# Designing a minibinder against adenylate kinase isoenzyme 6 homolog

The target is the adenylate kinase isoenzyme 6 homolog of Dictyostelium discoideum.

Target sequence: MNIKRNKPNILITGTPGTGKTSLAGVIASNNEMNHIDISSAVKEKELHDGWDSEFQCYILDEDKVCDEFEDVMVKGGNVVDHHGCEWFPERWFDLVIVLRTDIKILNDRLEKRNYNQHKITNNLDCEIMQVILDEARNSYKQEIVVELPSTTLEDNENNQNFISQWIQNWYEKNN

Starting binder: MSEIEFYMKMAENFERAKSLLEKEGKTLDEVEEIAKKEDNEPATVLVQKMKNVPIYRELGGKLN

A model of the two together, with the target as the first chain:
Amino acid sequence: MNIKRNKPNILITGTPGTGKTSLAGVIASNNEMNHIDISSAVKEKELHDGWDSEFQCYILDEDKVCDEFEDVMVKGGNVVDHHGCEWFPERWFDLVIVLRTDIKILNDRLEKRNYNQHKITNNLDCEIMQVILDEARNSYKQEIVVELPSTTLEDNENNQNFISQWIQNWYEKNN
Amino acid sequence: MSEIEFYMKMAENFERAKSLLEKEGKTLDEVEEIAKKEDNEPATVLVQKMKNVPIYRELGGKLN
């Protein structure tokens, strides 16, 4: 079913530590949109199949997440942040942002999170091999996938400006 | 070299490795051999890790 919405939905994805949650929160606040932090929702609403002690994270139940957020996503006006992208319904998103961070800076950020070394190494490998970027390009139409750098404060400001301008252009085309 | 310096060098080698697979049609084994002949250990380790990622395993030639 083709769903017409009066407000866009944006996915901000990328490897853990690339600044997804911070950017999604600011974009949502500045543009009167709803910030959906999937990791927080999974924990708070029990949208999982238990705990993975090796990676120290909840095992996300994709069907439960999709059921939880379907009505909100149909209404539109959401900025979703998550470290994955391929299992969401493609129809949910009008823009998919993939954040990229230099390996040295990403390592520093992951160490500050107190991740164990195995979790840090796995996330560094993911970023080096561009796993999230490739998943986005394989799961969504090329014209809605945008790769943005997220290493510096200047990157963050540029990303906010880019996304805010994209939102205004979207309203002009769809309202 | 430090562990983080090694990862940074792995990252520097990724675009070349991907290009060898996608644009030149080499297999992962061939790309690994090139890295070994160049004595490029970060590239060698990178390609070994890429063998465990399904999309690059398929891109570099199935059934090798």

Nothing here is measured in the laboratory: all structures and effects on binding are a model's predictions.

## Helices 1 and 3

The first design makes Met8→Glu + Lys18→Tyr + Lys49→Tyr in the binder. On helix 1, Met8 rests against target Ile103 and Lys104, and Lys18 forms a salt bridge with target Asp134. On helix 3, Lys49 pairs with target Asp125 and lies against target Met129.

Predicted affinity falls sharply, so the start remains the running best. Glu8 and Tyr49 keep the same neighbours, but Tyr18 only grazes target Asp134 and both salt bridges disappear. Neutral rings cannot complement these acidic residues as lysines do, a likely cost alongside that of placing glutamate beside a nonpolar isoleucine.

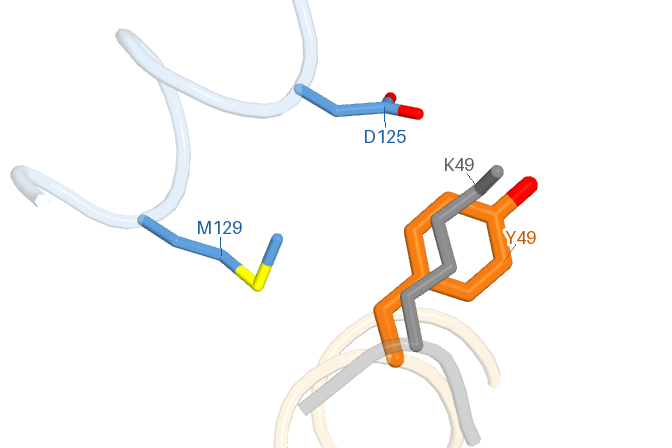
Lys49→Tyr, with the old side chain in gray, the new one in orange, and target Asp125 and Met129 in blue. The close-ups each come from a single predicted structure, whose polar contacts are dashed; the text goes by what most predictions agree on, which may be fewer bonds.

Next comes Phe14→Thr, replacing a helix 1 ring that touches target Ile128, Met129 and Gln130. The mutation is predicted to improve binding slightly and enters the running best. Thr14 still meets the latter two residues and hydrogen-bonds to the backbone of target Ile128, while the binder shifts. The new bond may make up for the smaller nonpolar surface.

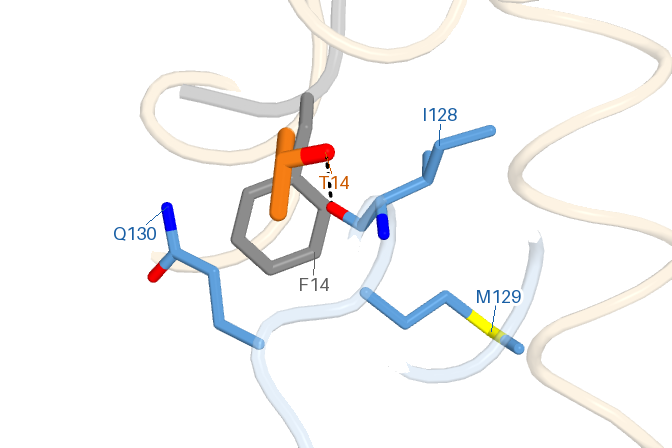
Phe14→Thr beside target Ile128, Met129 and Gln130.

Ala11→Val + Tyr56→Trp enlarges a helix 1 residue touching target Ile128 and a loop residue that, in the current pose, has no stable partner. Predicted affinity is essentially unchanged, and neither mutation is kept. The binder repositions, Val11 adds target Ile103 to its contacts, and Trp56 reaches target Pro16, Phe55, His83, Asn122 and Cys126. Binder Thr14 leaves target Met129, so gains and losses may cancel.

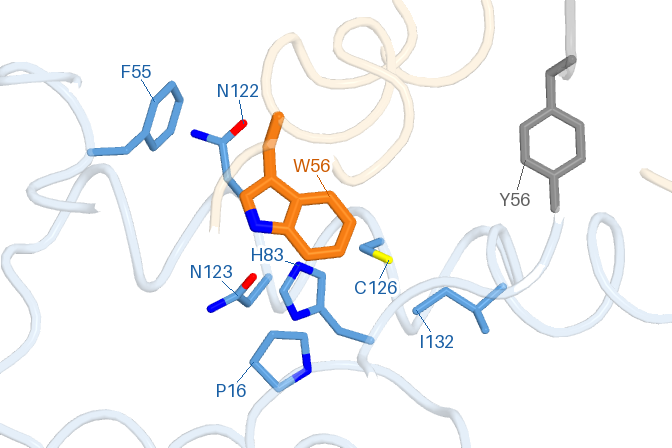
Tyr56→Trp near target Pro16, Phe55, His83, Asn122 and Cys126, with the old binder overlaid on the new pose.

In Met10→Leu + Asp29→Glu + Val31→Ala, helix 1 residue Met10 starts against target Ile128, while the two helix 2 residues have no lasting target contact. The design is predicted to impair binding severely and is dropped. Leu10 still touches target Ile128, but the pose moves and binder Ile4 loses target Ile103. Branched leucine may fit less well than flexible methionine, or the helix 2 mutations may disturb the fold.

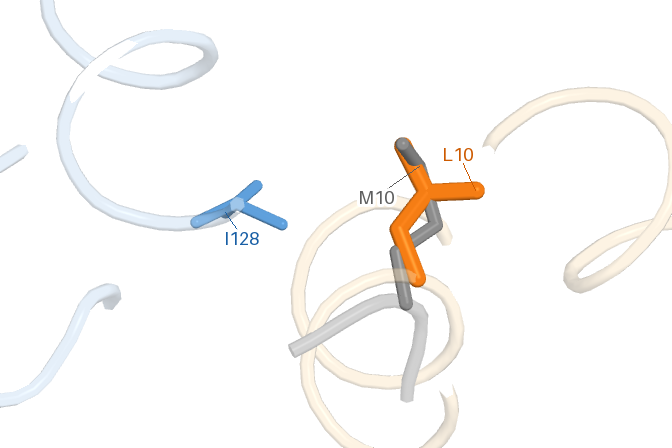
Met10→Leu next to target Ile128.

## Position 14 and the surrounding scaffold

Thr14→Phe + Leu63→Pro replaces the threonine bonded to the backbone of target Ile128, along with a tail residue that has no regular partner on the target. Predicted affinity holds about level, and the running best keeps Thr14. Phe14 contacts target Met129 and Gln130 without the hydrogen bond, and in the shifted pose binder Leu46 also reaches target Met129. Added packing plausibly offsets the lost bond.

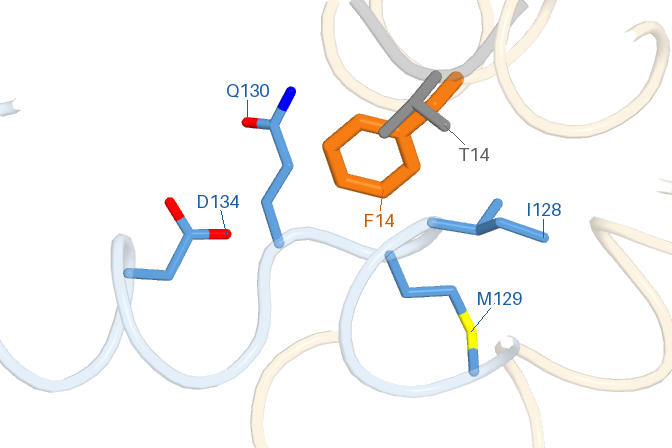
Thr14→Phe with target Ile128, Met129, Gln130 and Asp134.

Thr14→Phe + Ala17→Ile + Leu28→Phe exchanges the same threonine, now with residues on helices 1 and 2 that make no persistent target contact. Predicted affinity rises, and this becomes the running best.

Phe14 again meets target Met129 and Gln130, while Ile17 and Phe28 remain off the interface. As the binder resettles, its Leu46 gains target Met129, its Ile55 gains target Glu135, and its Tyr56 hydrogen-bonds to the backbone of target Gln130. Since the previous design also had Phe14, the gain probably involves Ile17, Phe28 or both, perhaps through internal packing that positions the binding surface.

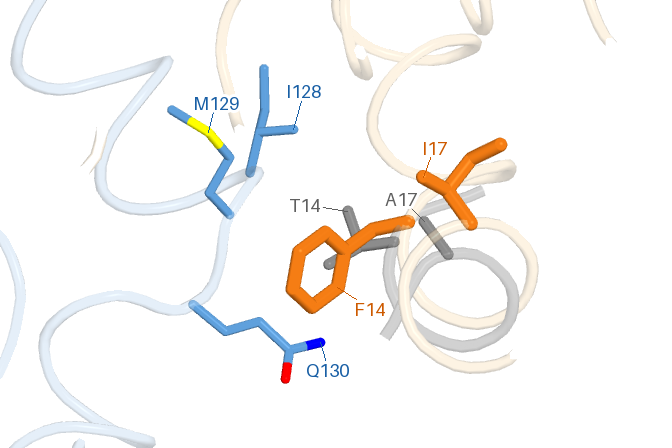
Thr14→Phe + Ala17→Ile, shown with target Ile128, Met129 and Gln130.

Leu63→Pro + Asn64→Gln alters the binder's last two residues, neither steadily touching the target. A slight rise in predicted affinity carries both into the running best. The new residues make no stable target contacts either, so the interface does not explain the gain.

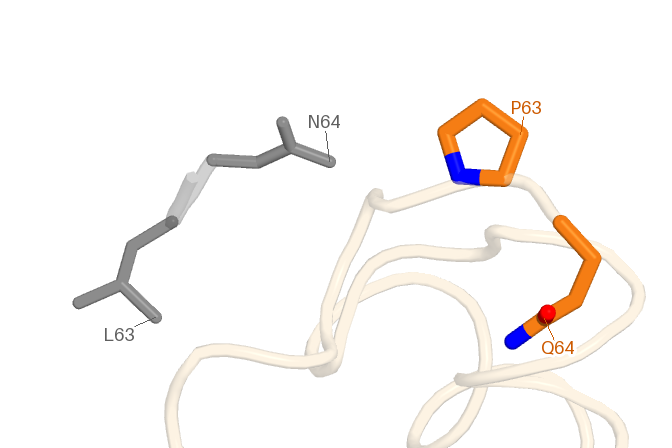
Leu63→Pro + Asn64→Gln, with the old binder overlaid on the new pose and no target residue near enough to draw.

## Around target Ile128 and Met129

Met10→Val + Phe14→Leu shrinks two helix 1 side chains, the first touching target Ile128 and the second target Met129 and Gln130. Predicted affinity falls steeply, and the pair is discarded. Both replacements keep those partners, but binder Glu15 loses its hydrogen bond to target Gln130, and binder Tyr56 no longer lies against target Met129. Smaller side chains may support the neighbouring contacts less well, even though binder Tyr7 gains hydrogen bonds.

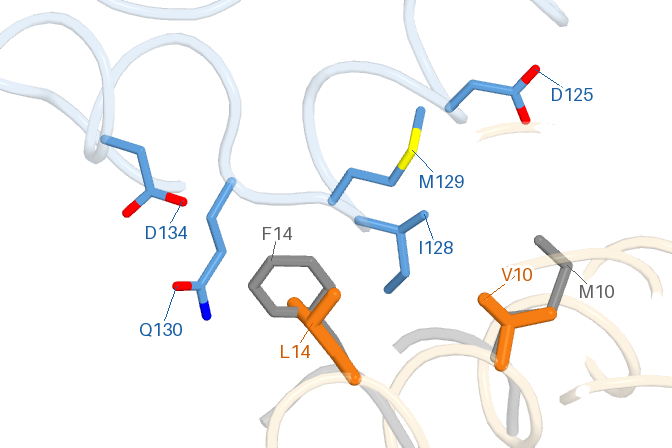
Met10→Val + Phe14→Leu facing the target around Ile128, Met129 and Gln130.

The next design is Met10→Leu + Val53→Tyr + Gly60→Lys. Met10 leans on target Ile128 and loop residue Val53 on target Met129, while Gly60 has no settled partner. This combination is predicted to impair binding greatly, leaving the running best unchanged.

Leu10 retains its contact, but Tyr53 moves to target Val131 and Asp134, hydrogen-bonding to the latter, and Lys60 reaches target Glu62, Glu86 and Trp87. In the altered pose, binder Leu46 leaves target Met129 and binder Lys18 approaches target Arg137. Reduced cover for the methionine and repulsion between positive charges could both contribute.

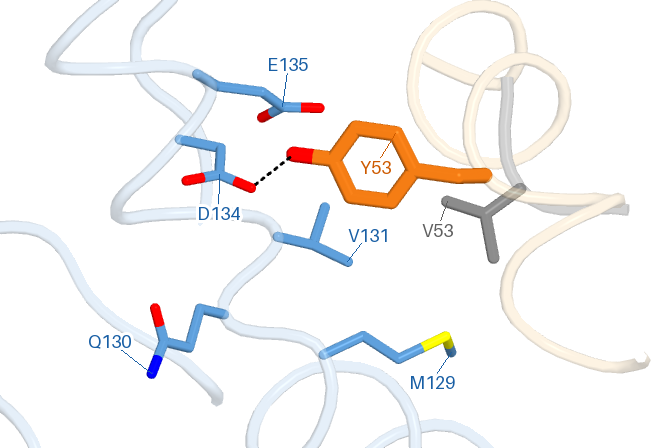
Val53→Tyr near target Met129, Val131 and Asp134.

Phe28→Leu + Leu46→Met restores the original helix 2 residue, away from the interface, and replaces a helix 3 contact with target Met129. The result is a large fall in predicted affinity, and neither mutation stays. Met46 spans target Ile128 and Met129, yet binder Met10 loses the former, binder Lys49 the latter, and binder Ile55 leaves target Glu135. This fits a supporting role for Phe28, although Met46 could also be displacing its neighbours.

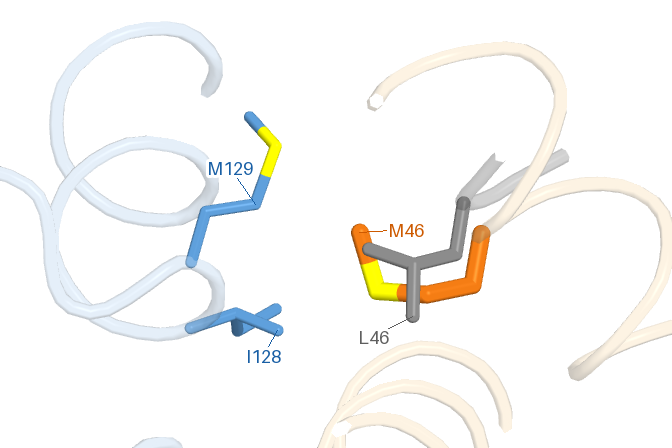
Leu46→Met against target Ile128 and Met129.

## The loop after helix 3

In Glu38→Thr + Thr44→Leu + Ile55→Ser, the first two positions, on helices 2 and 3, lack steady target contacts, whereas loop residue Ile55 sits against target Val131 and Glu135. Predicted affinity falls, and the design is set aside. Ser55 hydrogen-bonds to target Asp134, while binder Lys18 loses its salt bridge to that residue and lies near target Arg137. The new bond seems a poor exchange for the packing and charge pairing, though the other mutations may share the cost.

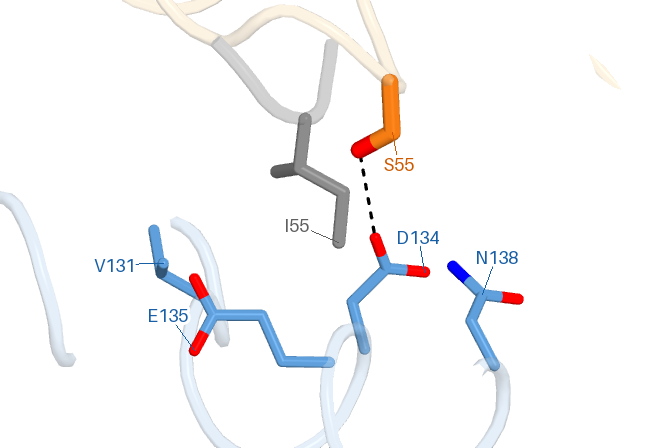
Ile55→Ser with target Val131, Asp134, Glu135 and Asn138.

Ala11→Val + Lys18→His + Ile55→His changes, respectively, a contact with target Ile128, the salt bridge to target Asp134, and the packing against target Val131 and Glu135. These mutations are predicted to impair binding and are not retained. Val11 again adds target Ile103, and His55 hydrogen-bonds to target Asp134 and Asn138, but His18 has no stable partner. Shorter and mostly neutral, histidine is probably a weak substitute for lysine. Binder Tyr56 also loses its hydrogen bond to target Asp134.

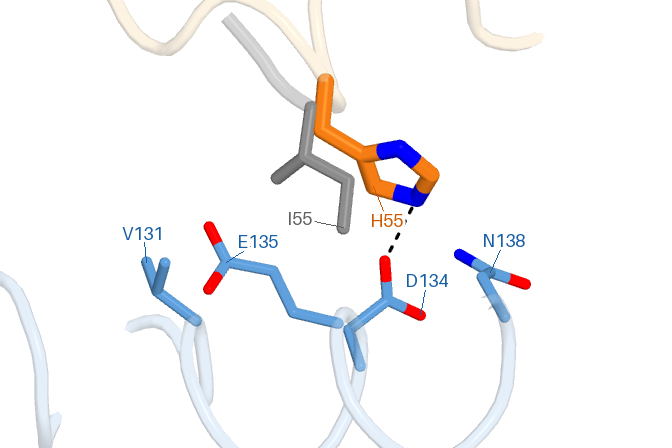
Ile55→His with target Val131, Asp134, Glu135 and Asn138.

Tyr56→Lys is made alone. In the running best, this tyrosine lies against target Met129 and Asp134, hydrogen-bonding to that aspartate and to the backbone of target Met129 and Gln130. Predicted affinity falls a long way, so Tyr56 stays. Lys56 finds no lasting contact, the pose changes, and binder Leu46 and Lys49 come off target Met129. The rigid ring and its hydrogen bonds appear to anchor the loop in a way that flexible lysine does not.

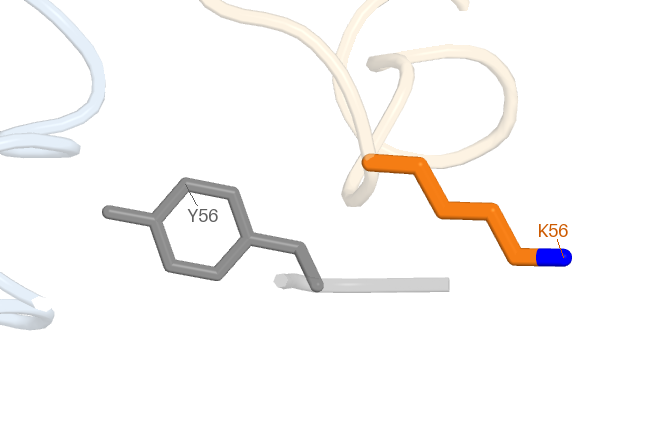
Tyr56→Lys, with the old binder overlaid on the new pose and no target residue within drawing range.

Met10→Leu + Leu46→Met + Val53→Lys replaces binder Met10, against target Ile128, and two of the residues surrounding target Met129. It is predicted to impair binding strongly, and the running best stands. The binder shifts, with Met46 touching both target residues but Leu10 only brushing Ile128. Lys53 leaves target Met129 and scarcely reaches target Asn122 and Asp125. A charged side chain probably suits this nonpolar patch poorly, although the other two mutations also appear in earlier large falls.

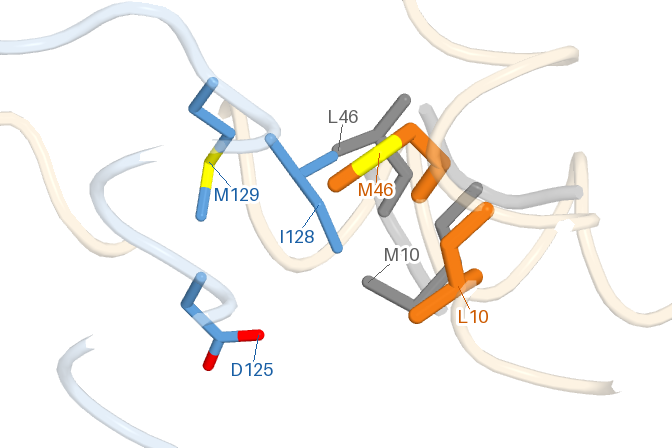
Met10→Leu + Leu46→Met beside target Asp125, Ile128 and Met129.

## The whole interface

The best design overall carries Ala17→Ile + Leu28→Phe + Leu63→Pro + Asn64→Gln and is predicted to bind far better than the start. None of these residues steadily touches the target, which suggests an indirect benefit.

Final binder: MSEIEFYMKMAENFERIKSLLEKEGKTFDEVEEIAKKEDNEPATVLVQKMKNVPIYRELGGKPQ

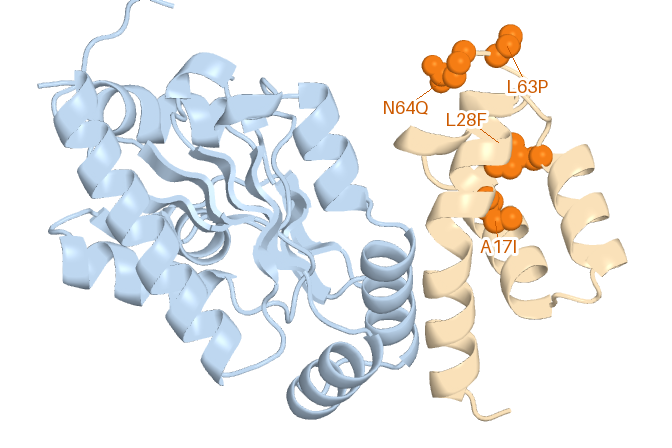
The final complex, with the target in pale blue, the binder in pale orange, and side chains that differ from the start as orange spheres.

The predictions favor nonpolar cover for target Ile128 and Met129. Binder Tyr7, Met10 and Ala11 surround the first, and binder Phe14, Leu46, Met50 and Val53 the second, while binder Ile4 and Met8 extend the surface to target Ile103. Position 14 also accepts threonine. Every design replacing Met10 has much lower predicted affinity, although none changes it alone.

Around this patch, they favor lysines at binder positions 18 and 49, opposite target Asp134 and Asp125, and binder Glu15 bonded to target Gln130. The binder's loop does best with nonpolar Ile55 and aromatic, hydrogen-bonding Tyr56, and its scaffold with bulky Ile17 and Phe28.

The clearest mutation to avoid is Tyr56→Lys. Combined mutations also argue against removing the salt bridges, shrinking binder positions 10 and 14 together, or putting large or charged residues at position 53. Extra contacts elsewhere bring no predicted advantage in these designs when the central packing is given up.